User: What surface of the target does this nanobody cover? The target is an ASCH domain-containing protein from Dickeya.

Target: MKALSIRQSWAWLIVNGYKDIENRSWHTKYRGQVLIHAAATMPTPAEWREAMRVAQLAGAPAIPSFEMMDKGGIVGYATITGTCESSSSPWFFGPVGFMKLSG

Starting nanobody: QVQLQESGGGLVQAGGSLRLSCAASGSTSSINNIDWDRQAPGKQRELVATIFKDGITIYADSVKGRFTISRDNAKNTVYLQMNSLKPEDTAVYYCNARIFLSDNGTKHYWGQGTQVTVSS

Predicted starting complex, target first:
Amino acid sequence: MKALSIRQSWAWLIVNGYKDIENRSWHTKYRGQVLIHAAATMPTPAEWREAMRVAQLAGAPAIPSFEMMDKGGIVGYATITGTCESSSSPWFFGPVGFMKLSG
Amino acid sequence: QVQLQESGGGLVQAGGSLRLSCAASGSTSSINNIDWDRQAPGKQRELVATIFKDGITIYADSVKGRFTISRDNAKNTVYLQMNSLKPEDTAVYYCNARIFLSDNGTKHYWGQGTQVTVSS
Repeated sequence: MKALSIRQSWAWLIVNGYKDIENRSWHTKYRGQVLIHAAATMPTPAEWREAMRVAQLAGAPAIPSFEMMDKGGIVGYATITGTCESSSSPWFFGPVGFMKLSG
Repeated sequence: QVQLQESGGGLVQAGGSLRLSCAASGSTSSINNIDWDRQAPGKQRELVATIFKDGITIYADSVKGRFTISRDNAKNTVYLQMNSLKPEDTAVYYCNARIFLSDNGTKHYWGQGTQVTVSS
């Protein structure tokens, strides 16, 4: 089974069903279930604040602290149903979005 | 480098309208989207509206139906039309350009802000 490595808090947002788009610079033809690996790397304060800023727009709950999150391993799974270069999702930053990322 | 300049802020009575402008200059072809954020005294900055390169728009629930974001590509200018203004809309409004870096990472270029004050 394929895996995607994703920094926190983005991985937490995906596996808990709040974030429905993963952003990459490349397309994939892969469709189906994918394991979500949460990177152990601490995000920059700016990246953390950006996640909180978009979560507020999207109506998602307050994001737990980095210390409370699982990381450095598999934290869940999601399904890739397509890729896009535009989306109405507040989680689409581009340039390519992997769609329908829920566990 | 991207430079942004907001204009159109001011004092308005509740129920009134204002139109904010955000003029972009510099390396604008790399901009993924333009956002309007606002920051009220003693509060955190919040994202209120976004317009993407392809014209898709997204609004915060608190402004939906009252604010409209739009773009004039010929002028490299984004507008925020604010109608039915309320005292709680009082804030400094910032436009910002969001540029993709990598894997959910973005860089922001911010304007200096324009004050909007809504009196009762």

Expert: It covers a helical face bearing Glu50, Arg53 and Leu57, a loop running from Ser87 to Gly94, and a polar patch around Lys19 and Arg24. Numbering is sequential along each chain, with no antibody scheme. All structures and outcomes here come from computation, not experiment.

User: What does p.Thr106Ser do in the binder's CDR3?

Expert: Predicted affinity falls sharply. Thr106 rests against target Phe93, and the mutant has no reliable pose. Serine lacks threonine's methyl group, which may be needed against that ring.

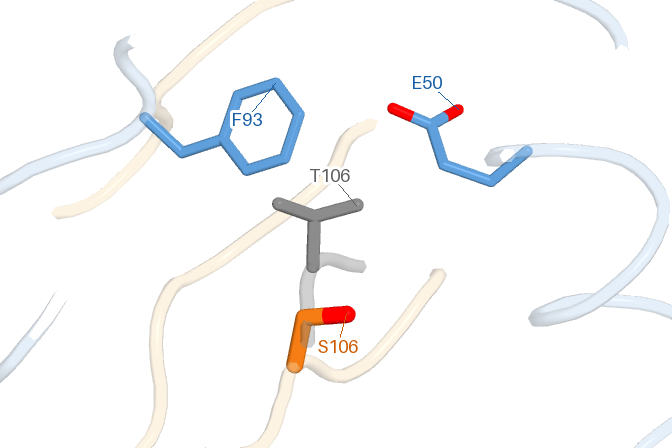
The p.Thr106Ser change near Glu50 and Phe93, with the old side chain gray, the new one orange and target residues blue. The close-ups each come from a single predicted structure, whose polar contacts are dashed; the description keeps to bonds found in a majority of the models.

User: And p.Asn104Leu, in the same loop?

Expert: It is predicted to weaken binding greatly. Asn104 lies against target Trp10 and Phe93 and hydrogen-bonds to Lys19, Glu22 and Asn23. Leucine cannot form those bonds, which probably explains why no dependable pose emerges.

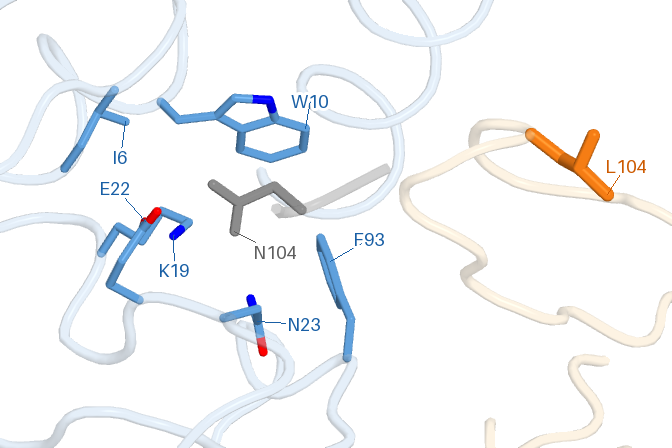
The p.Asn104Leu mutant laid onto the earlier pose, near Trp10, Lys19, Glu22, Asn23 and Phe93.

User: What about p.Asp35Glu in CDR1?

Expert: It underperforms badly in silico. Asp35 forms a salt bridge with target Arg53, whereas the mutant's placement is uncertain. Glutamate keeps the charge, so its extra length may be the problem.

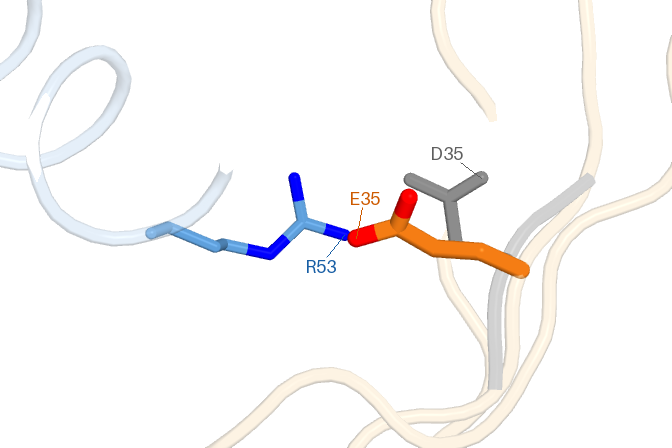
The p.Asp35Glu mutant laid onto the earlier pose, near Arg53.

User: How does p.Asn32Gly fare, also in CDR1?

Expert: Predicted affinity rises, and this becomes the working design. Asn32 only grazes target Phe93, glycine makes no lasting contact, and binder Phe100 loses its contact with target Gly94. None of that explains the gain.

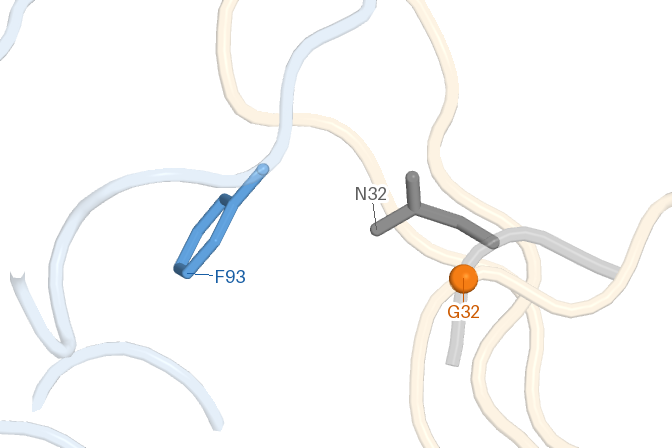
The p.Asn32Gly change near Phe93.

User: What happens with p.Leu101Ile in CDR3?

Expert: This mutant is expected to be a weaker binder. Leu101 skims target Gly94, while isoleucine has no stable partner. Binder Phe100 regains Gly94 and Asn104 adds a bond to target Asn23's backbone, so the contacts leave the decline unexplained.

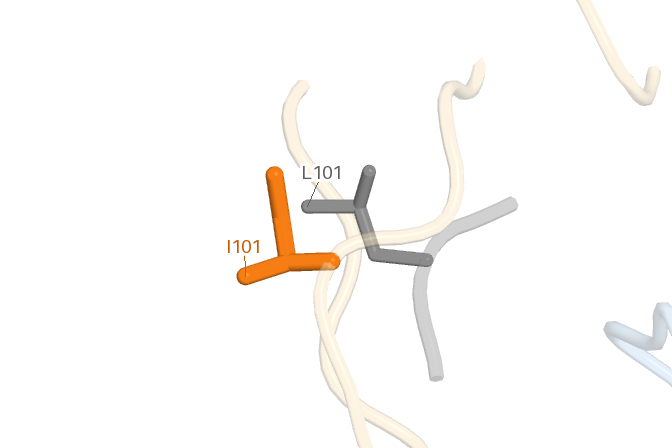
The p.Leu101Ile change, with no target residue close enough to draw.

User: And p.Asp54Asn in CDR2?

Expert: Predicted affinity falls steeply. Asp54 only brushes target Ser86, yet the mutant has no trustworthy pose. The charge may matter, but so slight a contact cannot show why.

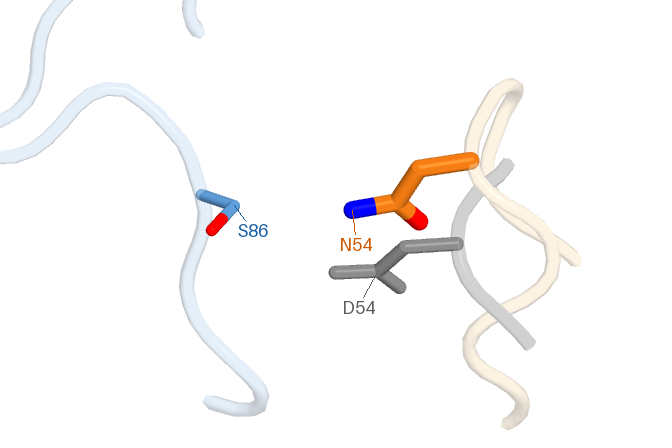
The p.Asp54Asn change near Ser86.

User: What does p.Phe52Lys do in that loop?

Expert: It outperforms the working design in silico and replaces it. Phe52 leans on target Phe92, whereas lysine hydrogen-bonds to the backbone of Ser87, Ser89 and Phe92. Its ammonium group seems well matched to the loop's carbonyl oxygens. Binder Asp54 also gains a hydrogen bond to target Ser86.

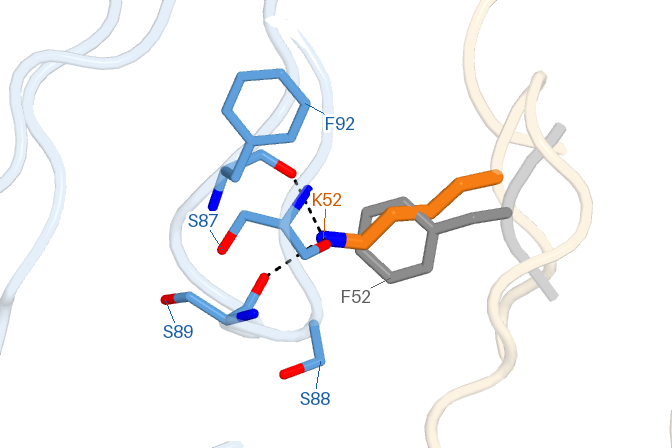
The p.Phe52Lys change near Ser87, Ser88, Ser89 and Phe92.

User: How about p.Asp35Gly/p.Lys52Leu/p.Tyr59Arg/p.Arg98Gln, across all three CDRs?

Expert: The combination is expected to be a much weaker binder, with no credible pose. It removes Asp35's salt bridge to target Arg53, Lys52's backbone bonds and Arg98's salt bridge to target Glu50. Tyr59 has only a glancing contact with target Leu57. No single change can be blamed.

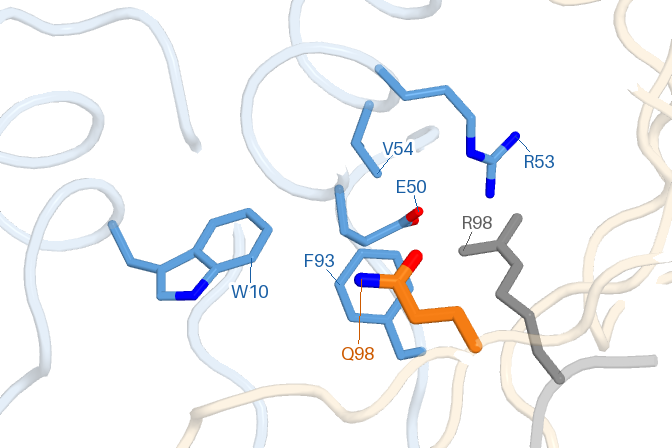
The p.Arg98Gln change near Trp10, Glu50, Arg53, Val54 and Phe93.

User: And p.Gly105Tyr in CDR3?

Expert: Predicted affinity is essentially unchanged, so the working design stays. Gly105 grazes target Arg7, while tyrosine settles against Glu47. There seems to be room for a ring, with no clear benefit.

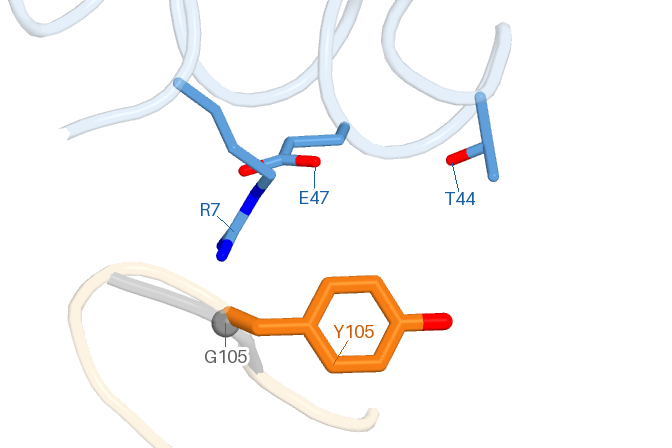
The p.Gly105Tyr change near Arg7, Thr44 and Glu47.

User: What follows from p.Ile56Ser in CDR2?

Expert: It is predicted to weaken binding. Ile56 sits against target Ser87 and Ser88, which serine hardly reaches. Binder Asp54 also loses its hydrogen bond to target Ser86, which may contribute.

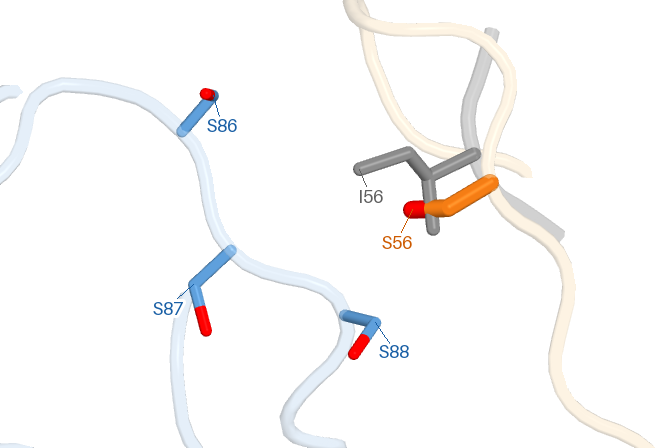
The p.Ile56Ser change near Ser86, Ser87 and Ser88.

User: What about p.Ile58Val/p.Ser102Glu/p.Asn104Asp/p.Gly105Tyr, in CDR2 and CDR3?

Expert: Together they are predicted to strengthen binding, and all carry forward into the working design. Val58 keeps isoleucine's contacts with target Leu57 and Pro90. Glu102 loses serine's faint contact with target Arg7, while Tyr105 lies against Arg7 and Glu47. Binder His108 now nestles against target Glu50.

Asp104 touches target Trp10 and Phe93, hydrogen-bonds to Asn23 and forms a salt bridge with Lys19, though it sits near the like-charged Glu22. That bridge is a plausible source of the gain, but this change is never tested alone.

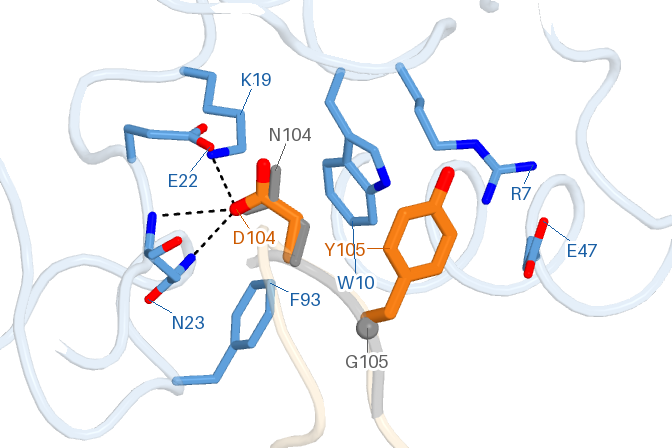
The p.Asn104Asp/p.Gly105Tyr changes near Arg7, Trp10, Lys19, Glu22, Asn23, Glu47 and Phe93.

User: How does p.Ile56Ala compare?

Expert: It performs about equally in silico and is not adopted. Like serine, alanine loses most of isoleucine's contact with target Ser87 and Ser88, but here binder Asp54 draws closer to target Ser86. Lost bulk alone thus seems not to explain the serine result, though the backgrounds differ.

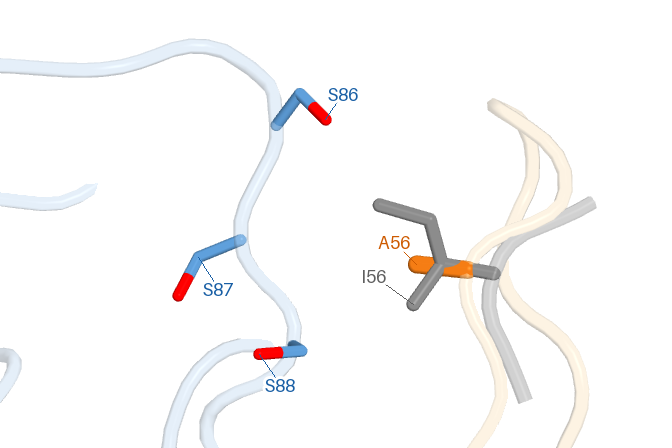
The p.Ile56Ala change near Ser86, Ser87 and Ser88.

User: And p.Lys52Val/p.Val58Ile/p.Arg98Lys/p.Tyr105Asp?

Expert: Predicted affinity falls a long way, and the pose becomes unreliable. Valine cannot make Lys52's bonds, lysine may not reproduce Arg98's bridge to target Glu50, and aspartate could repel target Glu47 where Tyr105 fits. Ile58 is simply the starting residue. Their separate effects are unknown.

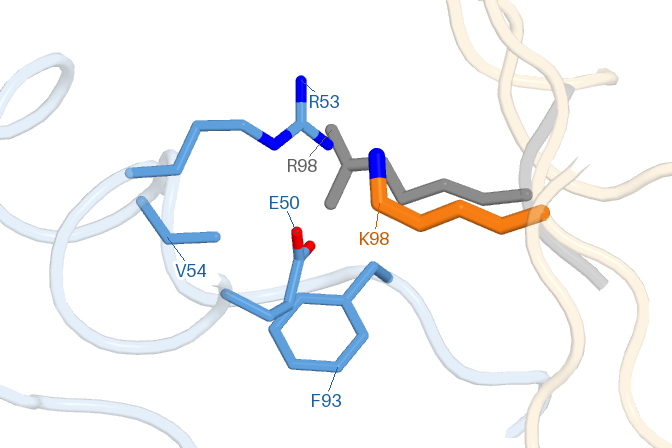
The p.Arg98Lys change laid onto the earlier pose, near Glu50, Arg53, Val54 and Phe93.

User: What does p.Asp103Gln do in CDR3?

Expert: Predicted affinity holds about level, and the working design keeps Asp103. Glutamine still lies against target Arg24 but loses aspartate's salt bridge to it, and binder Arg98 loses its bridge to target Glu50. Neither bridge appears essential here.

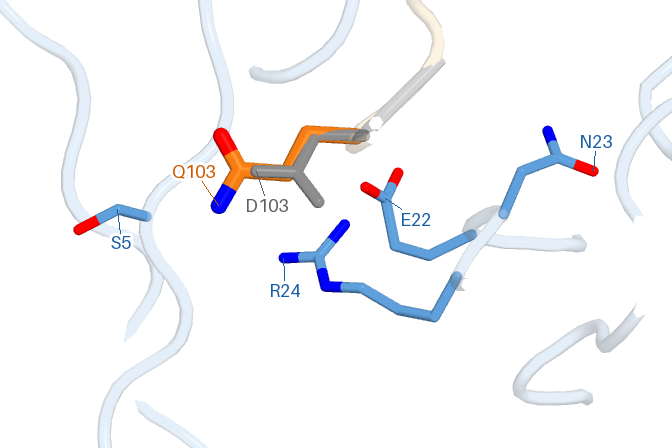
The p.Asp103Gln change near Ser5, Glu22, Asn23 and Arg24.

User: And p.Lys52Arg?

Expert: This mutant underperforms in silico. Of lysine's backbone bonds, arginine keeps only the one to target Ser87, and it merely rests on Phe92. Contacts also disappear between binder Ile56 and target Ser87, Phe100 and Ser25, and Asp104 and the Asn23 backbone. The broad guanidinium group probably fits the loop less well than lysine's compact tip.

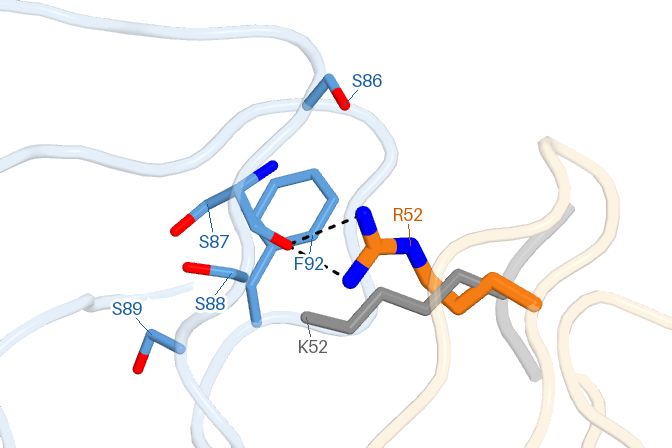
The p.Lys52Arg change near Ser86, Ser87, Ser88, Ser89 and Phe92.

User: What about p.Asp104Ile?

Expert: It is expected to be a far weaker binder. Isoleucine keeps none of aspartate's contacts with target Trp10, Lys19, Asn23 and Phe93. Binder Asp103 also loses its bridge to target Arg24, and His108 its packing against Glu50. As with leucine, a hydrophobic side chain seems unable to satisfy this partly polar site.

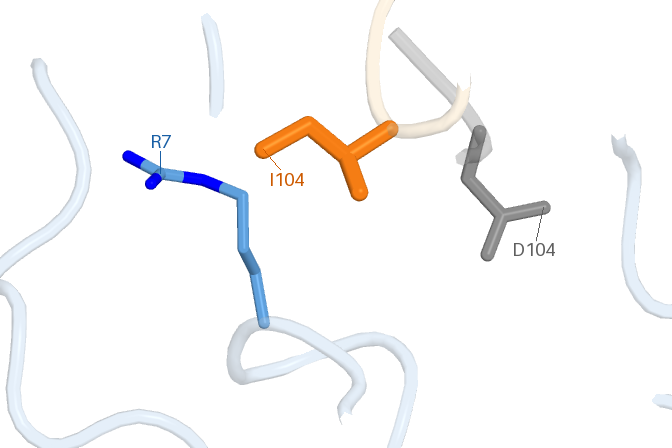
The p.Asp104Ile change near Arg7, with the old binder laid onto the new pose.

User: Which design is best overall?

Expert: The one carrying p.Asn32Gly/p.Phe52Lys/p.Ile58Val/p.Ser102Glu/p.Asn104Asp/p.Gly105Tyr. It far outperforms the start in silico, with a confidently predicted interface.

Final nanobody: QVQLQESGGGLVQAGGSLRLSCAASGSTSSIGNIDWDRQAPGKQRELVATIKKDGITVYADSVKGRFTISRDNAKNTVYLQMNSLKPEDTAVYYCNARIFLEDDYTKHYWGQGTQVTVSS

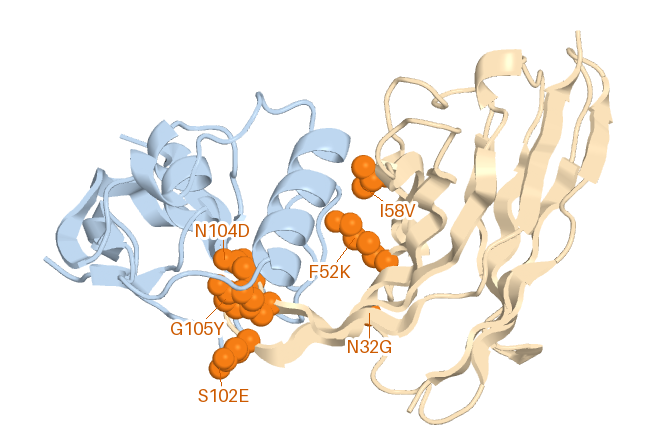
The whole final complex, with the target pale blue, the binder pale orange and side chains that differ from the start as orange spheres.

User: So what does this target want from a binder?

Expert: The predictions favor a short polar side chain, aspartate or asparagine, at binder position 104, facing target Lys19 and Asn23. They favor lysine at 52 for the backbone of the target's serine-rich loop, Asp54 beside it, Thr106 against target Phe93 and Asp35 at target Arg53. Gly32 is also preferred, for unclear reasons.

Other binder residues complete the modelled interface without being tested alone: Asp37 pairs with target Arg53, Arg98 and His108 meet Glu50, Leu47 and Val58 cover Leu57, and Phe100 lies between Arg24 and Gly94. Positions 103 and 105 appear more tolerant, and 56 accepts alanine.

The predictions argue against aliphatic residues at 104, serine at 56 and isoleucine at 101. They also warn against seemingly conservative swaps at binder Asp35, Lys52, Asp54 and Thr106.